# Tuning a minibinder against phage tail assembly chaperone G

An asparagine sits where a run of leucines gives way to charged side chains on a helix of our target, phage tail assembly chaperone G from Bacillaceae. A 67-residue helical minibinder is modelled against this surface. All structures and binding effects here are predictions, and experiments might tell a different story.

Target sequence: MTQKRITIKLWSDAEQKEKTYVAPRTSAKTLLDALRLNKKAEDTVEDLEKSIKVLEEQIKFMVDIFGKQFTYDEFFEGLQSFEISGEISRVLAEVVGYKKIDEEDPDFLQPTETGATSEQ

Starting binder: SREIIKIYLQRAQDFLAVFEDARRRYAAMREEAGDGERELIDEILRLLSENIDAKEKRIASYKAALS

Folding the sequences together gives this model.
Amino acid sequence: MTQKRITIKLWSDAEQKEKTYVAPRTSAKTLLDALRLNKKAEDTVEDLEKSIKVLEEQIKFMVDIFGKQFTYDEFFEGLQSFEISGEISRVLAEVVGYKKIDEEDPDFLQPTETGATSEQ
Amino acid sequence: SREIIKIYLQRAQDFLAVFEDARRRYAAMREEAGDGERELIDEILRLLSENIDAKEKRIASYKAALS
């Protein structure tokens, strides 16, 4: 039984191929930051200038979730424009709702550096 | 258009379900948690509730637009 990890596929112009990245373990800090940022996005959806700034913050957060394996520009250019918000939402849903604690098994609470008291 | 709003409504409802499921799971974990864990879980639950409330308002807005 293998651990399900958060992944993303980005097109690389430099390599002329699609690359798959796997997020390192998700921490409780990542979960808290994801929730805070998503609420901010909801609160600003009707203000164009603020919405653009929040989108930039969301892309920076995506880079952080994936351990900086790709840059802001590589994320932004590696997806088609209509894919960007969808991929951000999908990754957020996986951070928040899937299972959280870095575990393939349905066991959600682990005594590790994710979600566990010893980490937090 | 009406079709676009229906798409956004479905996406918002799917997202709400994700947040509600997470809230249930963290509430259950809270019952077995020690003091330090409980404090962290309470913050997660607070943020989940804030996101749920925001998404519920969004859903109501979409439903009103379709009526």
């Amino acid at each position: 039984m293998t651990q399900k990890r958060i992944t993303i596929k980005l097109w690389s112009d430099a390599e002329q191929k699609e690359k798959t990245y796997v997020a390192p373990r998700t921490s409780a800090k990542t979960l808290l930051d994801a929730l805070r940022l998503n609420k901010k996005a909801e609160d600003t959806v009707e203000d164009l200038e603020k919405s653009i700034k929040v989108l930039e913050e969301q892309i920076k957060f995506m880079v952080d979730i994936f351990g900086k394996q790709f840059t802001y520009d590589e994320f932004f250019e590696g997806l088609q424009s209509f894919e960007i918000s969808g991929e951000i939402s999908r990754v957020l849903a996986e951070v928040v709702g899937y299972k959280k604690i870095d575990e393939e098994d349905p066991d959600f609470l682990q005594p590790t550096e994710t979600g566990a008291t010893s980490e937090q | 258009s009406r079709e676009i709003i229906k798409i956004y409504l479905q996406r918002a409802q799917d997202f709400l379900a994700v947040f509600e499921d997470a809230r249930r799971r963290y509430a259950a974990m809270r019952e077995e948690a020690g003091d330090g864990e409980r404090e962290l879980i309470d913050e997660i639950l607070r943020l989940l509730s804030e996101n749920i409330d925001a998404k519920e308002k969004r859903i109501a807005s979409y439903k009103a637009a379709l009526s």

Each variant makes one change to the template, meaning the best binder so far, and is compared with it.

## R58→I

Q: R58, on binder helix 2, forms a salt bridge with target E42, hydrogen-bonds to its backbone and rests on V45. What does isoleucine do here?

A: Predicted affinity falls. I58 merely leans on E42, so the lost charge pairing and hydrogen bond probably matter. The template keeps R58.

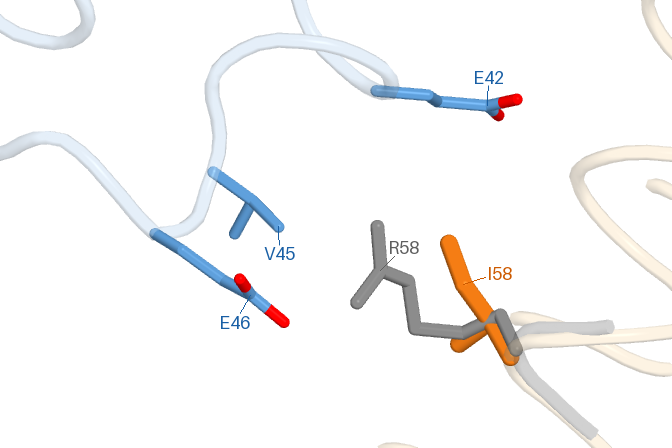
R58→I, with the old side chain in gray, the new one in orange and target E42, V45 and E46 in blue. The close-ups each come from a single predicted structure, whose polar contacts are dashed; the text follows the consensus of the predictions, so the two can differ.

## I44→V

Q: I44, on helix 2, lies against target L31 and L32. What happens with the smaller valine?

A: The change is predicted to be neutral and is not kept. V44 holds on to L31 alone, suggesting that its reach to L32 is dispensable.

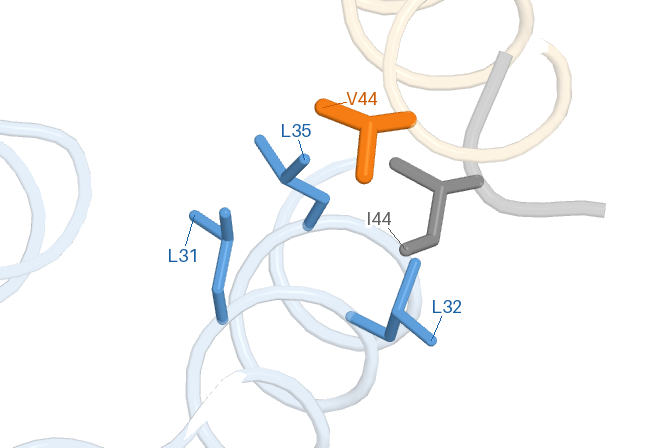
I44→V beside target L31, L32 and L35.

## N51→Q

Q: N51, on helix 2, hydrogen-bonds to target N38 and the backbone of L35 and K39, and also rests against K39. How does a longer amide fare?

A: It is expected to be a much weaker binder, so N51 stays. Q51 loses the K39 backbone bond and the binder shifts, parting its F15 from target S89 and its A54 from K39 and E42. The extra methylene seems to upset a close fit.

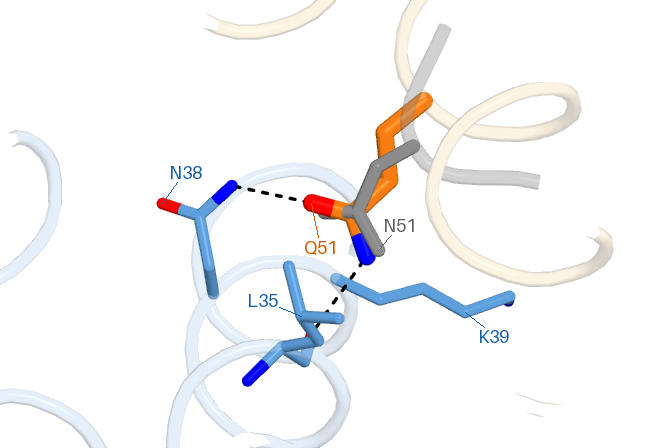
N51→Q among target L35, N38 and K39.

## D21→A

Q: D21, on helix 1, only grazes target G97. What follows from trimming it to alanine?

A: Predicted affinity is about the same, and the template stands. A21 has no stable contact. As the binder repositions, its F19 gains target L92 while its I44 loses L32, perhaps an even trade.

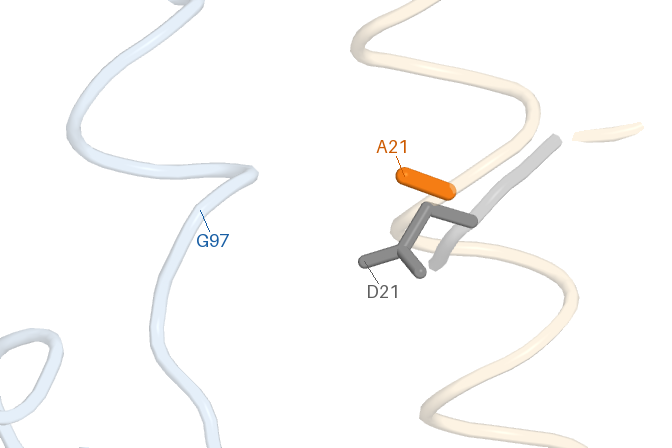
D21→A near target G97.

## L47→F

Q: L47, on helix 2, nestles among target L32, L35 and R36. What does an aromatic ring do there?

A: The variant underperforms in silico and is set aside. F47 keeps L35 and R36 but loses L32, and binder N51 no longer rests against target K39. The rigid ring probably fits this patch less well than leucine.

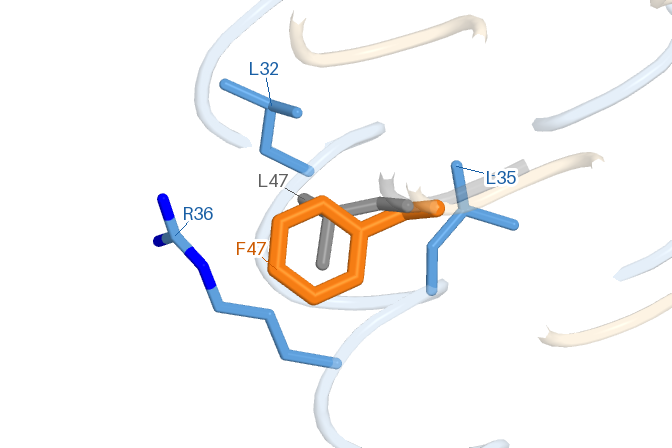
L47→F against target L32, L35 and R36.

## N51→I

Q: Binder N51 hydrogen-bonds to target N38 and the L35 and K39 backbone. What if it becomes a nonpolar isoleucine?

A: Predicted affinity is lower, and N51 remains. I51 touches the same residues without hydrogen bonds, which likely explains the cost. Binder L40, L47 and A54 also lose target A28, L32 and K39, respectively.

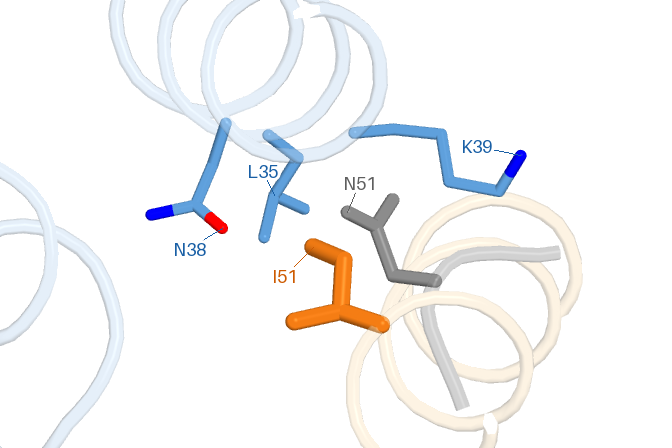
N51→I with target L35, N38 and K39.

## E37→D

Q: E37, on helix 2, brushes L109 in a target loop. What does a shorter acid do?

A: Predicted affinity holds steady, and the template is unchanged. D37 has no lasting contact, but there was apparently little to lose.

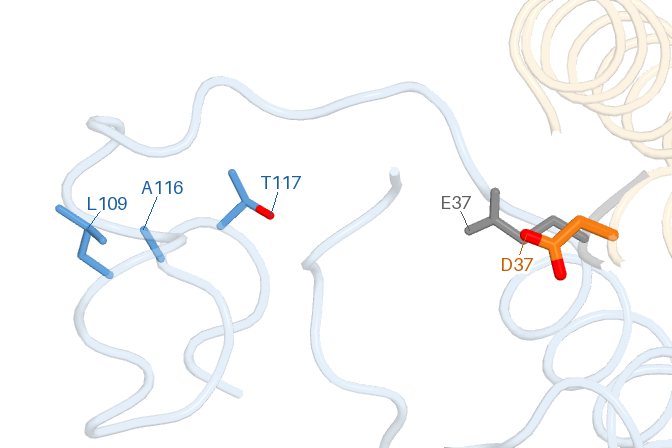
E37→D near target L109, A116 and T117.

## I44→T

Q: Binder I44 contacts target L31 and L32. How does a small, polar threonine fare?

A: It is predicted to be neutral and is not adopted. T44 only skims L31, L32 and L35, while binder R25 gains a hydrogen bond to the target Y98 backbone and binder M29 meets K100. Together with the valine result, this suggests a tolerant position.

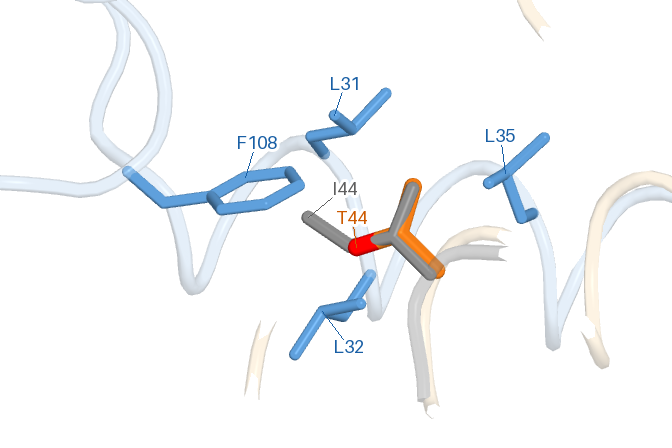
I44→T beside target L31, L32, L35 and F108.

## A54→Q

Q: A54, on helix 2, sits against target K39 and E42. What comes of extending it to glutamine?

A: Predicted affinity is essentially unchanged, so A54 stays. Q54 adds a hydrogen bond to target D43, and binder L40 and I41 reach L109. However, binder N51 loses its hold on K39 and binder K55 its salt bridge to E42, so gains and losses may cancel.

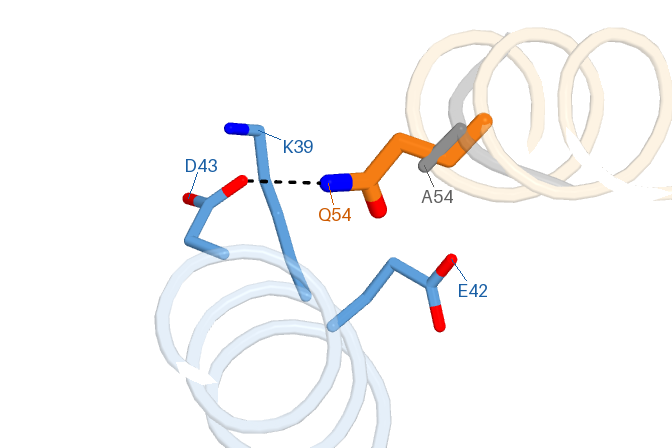
A54→Q with target K39, E42 and D43.

## A22→W

Q: A22, on helix 1, touches target V96. What happens when tryptophan takes its place?

A: The change is predicted to be deleterious and is dropped. W22 spreads across target V96 through K99 and hydrogen-bonds to the G97 backbone, but the binder moves, its Y26 losing L31 and its I44 losing L32. The bulk plausibly levers it away from the leucines.

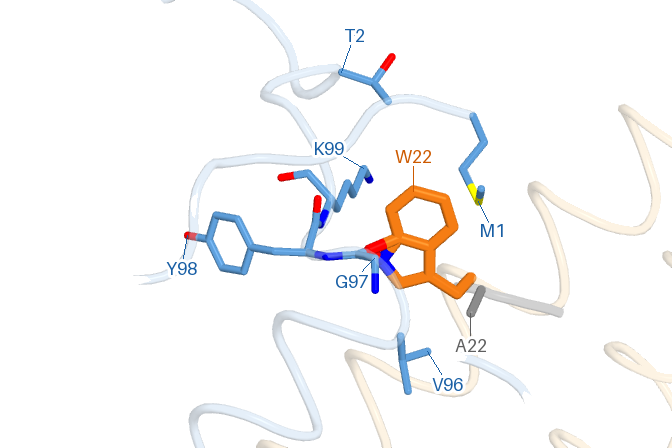
A22→W with target V96, G97, Y98 and K99.

## E37→R

Q: Binder E37 makes only glancing contact with target L109. What does reversing its charge do?

A: Predicted affinity rises, and this variant becomes the template. R37 has no consistent target partner in this model, so contacts do not explain the gain. Since aspartate was neutral, a longer-range charge effect is one possibility.

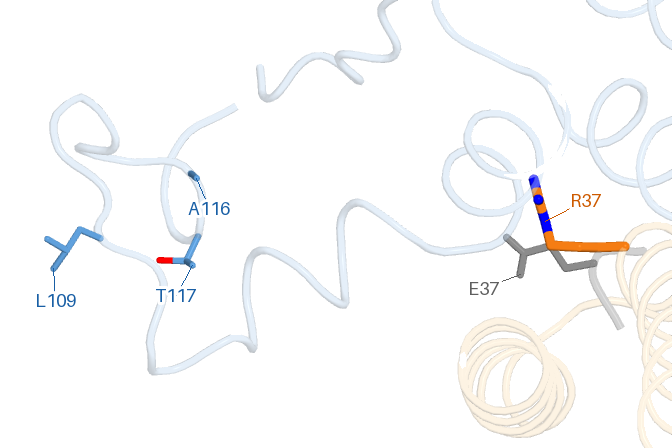
E37→R near target L109, A116 and T117.

## R25→F

Q: In the current template, R25 on helix 1 hydrogen-bonds to the backbone of target V96. How does phenylalanine compare?

A: Predicted affinity is similar, and R25 is retained. F25 lies against target K99, which also gains a salt bridge with binder D21. These contacts may offset the lost bond.

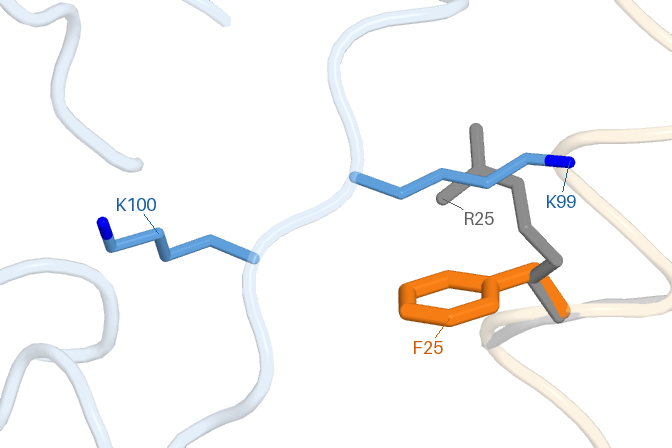
R25→F near target K99 and K100, with the old binder overlaid on the new pose.

## F19→L

Q: F19, on helix 1, rests on target V96. What does swapping its ring for leucine do?

A: The variant is expected to be a stronger binder and becomes the template, carrying R37 along. L19 only grazes target L35 and V96, but binder F15 trades S89 for N38 and V96, binder R11 picks up S89, and binder L40 leaves A28. The smaller residue may help by letting its neighbours settle.

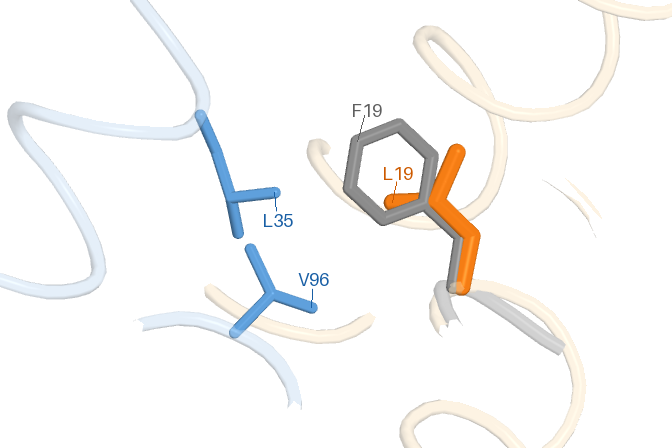
F19→L beside target L35 and V96, with the old binder overlaid on the new pose.

## N51→I with L19 and R37

Q: Binder N51 now rests on target L35 and hydrogen-bonds to its backbone and to N38. What does isoleucine do in this setting?

A: Predicted affinity falls sharply, and N51 stays. I51 touches L35, N38 and K39, but its side chain cannot hydrogen-bond. Despite some new contacts elsewhere, binder R11, F15 and L40 lose target S89, L92 and L109, respectively. Given the glutamine result, both length and polarity seem to matter here.

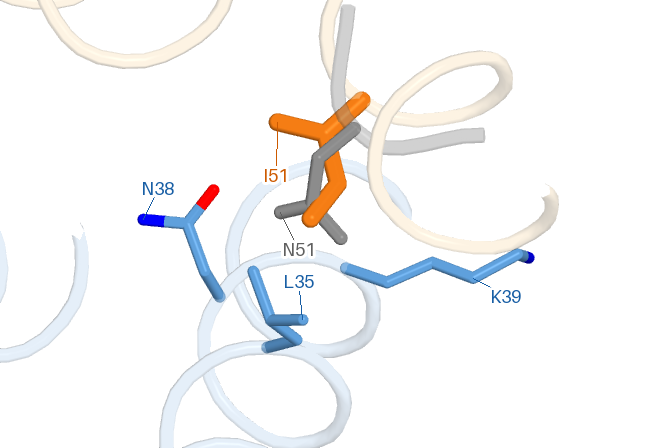
N51→I among target L35, N38 and K39.

## R25→F with L19 and R37

Q: Binder R25 now lies along target K99 and forms a salt bridge with D102. What does phenylalanine do in this setting?

A: It is again predicted to be neutral and is not kept. F25 retains K99 but not D102, binder R58 loses its salt bridge to target E46, and binder L40 regains A28. Neither lost bridge appears essential.

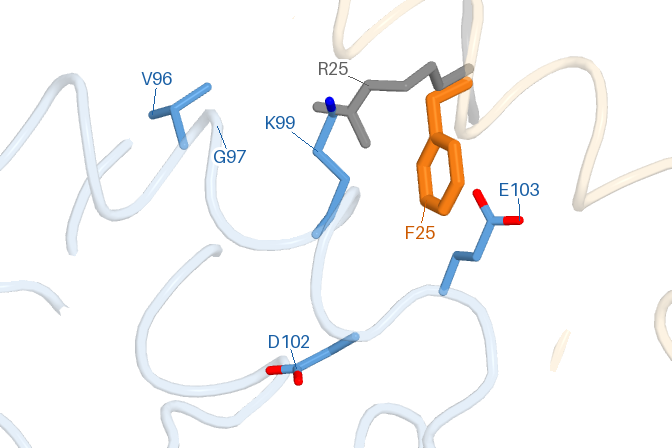
R25→F with target V96, G97, K99, D102 and E103.

## I4→M

Q: I4, on helix 1, has no stable contact with the target. What does methionine do?

A: Predicted affinity stays level, and I4 remains. M4 finds no partner either, probably because it lies outside the interface.

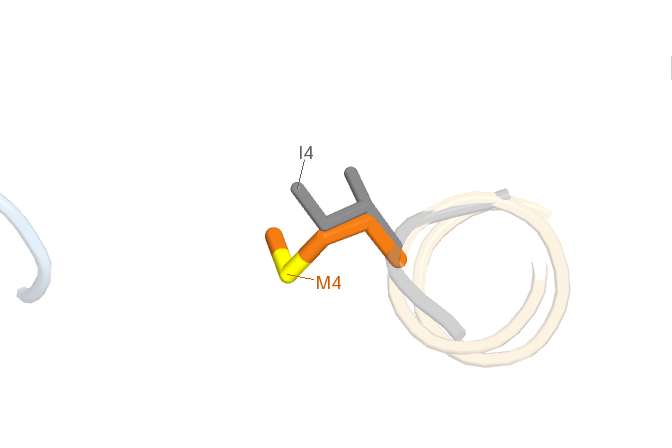
I4→M, with no target residue close enough to draw.

## E39→A

Q: Binder E39, on helix 2, has no lasting target contact. What follows from removing its charge?

A: The change is predicted to be neutral and is not adopted. A39 is equally unengaged, suggesting that this charge contributes little.

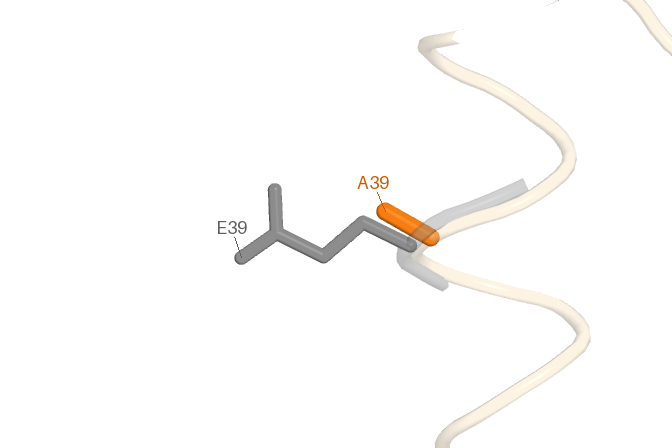
E39→A, with no target residue near enough to show.

## What this target wants from a binder

The best design is F19→L/E37→R, whose predicted affinity is far higher than that of the start, with a confidently modelled interface.

Final binder: SREIIKIYLQRAQDFLAVLEDARRRYAAMREEAGDGRRELIDEILRLLSENIDAKEKRIASYKAALS

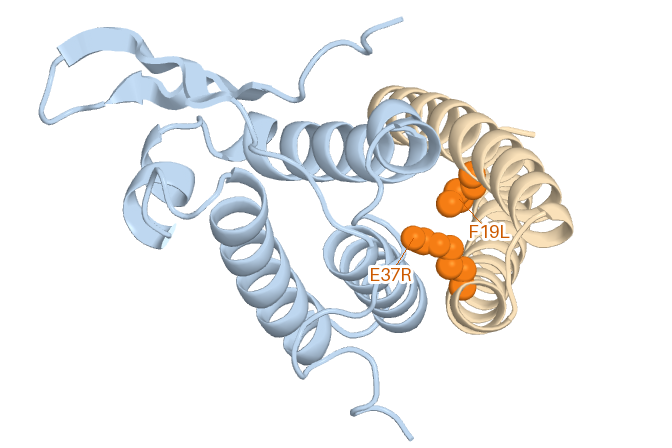
The final complex, with the target in pale blue, the binder in pale orange and the F19→L/E37→R side chains as orange spheres.

On binder helix 2, the predictions favor asparagine at 51, bonding to target N38 and the L35 backbone; leucine at 47, fitted to L32, L35 and R36; and arginine at 58, paired with E42. Binder L48 on target L35, and the salt bridges from binder E43 to R36 and K55 to E42, support this face but were not varied. Arginine is favored over an acid at 37. It reaches target P106 and L109 in the final model, although its benefit appeared without those contacts.

On helix 1, the predictions favor leucine over phenylalanine at 19 and alanine over tryptophan at 22. Binder F15 and V18 together cover the hydrophobic patch of target L92, A93 and V96, while binder Y26 spans L31, D102 and F108. Binder positions 4, 21, 25, 39, 44 and 54 tolerate the substitutions tried.

The models argue against lengthening the amide or removing the polarity at 51, replacing the charge at 58 with a hydrophobe, and adding aromatic bulk at 22 or 47. New contacts at one position are best judged by what they do to the fit of the whole binder.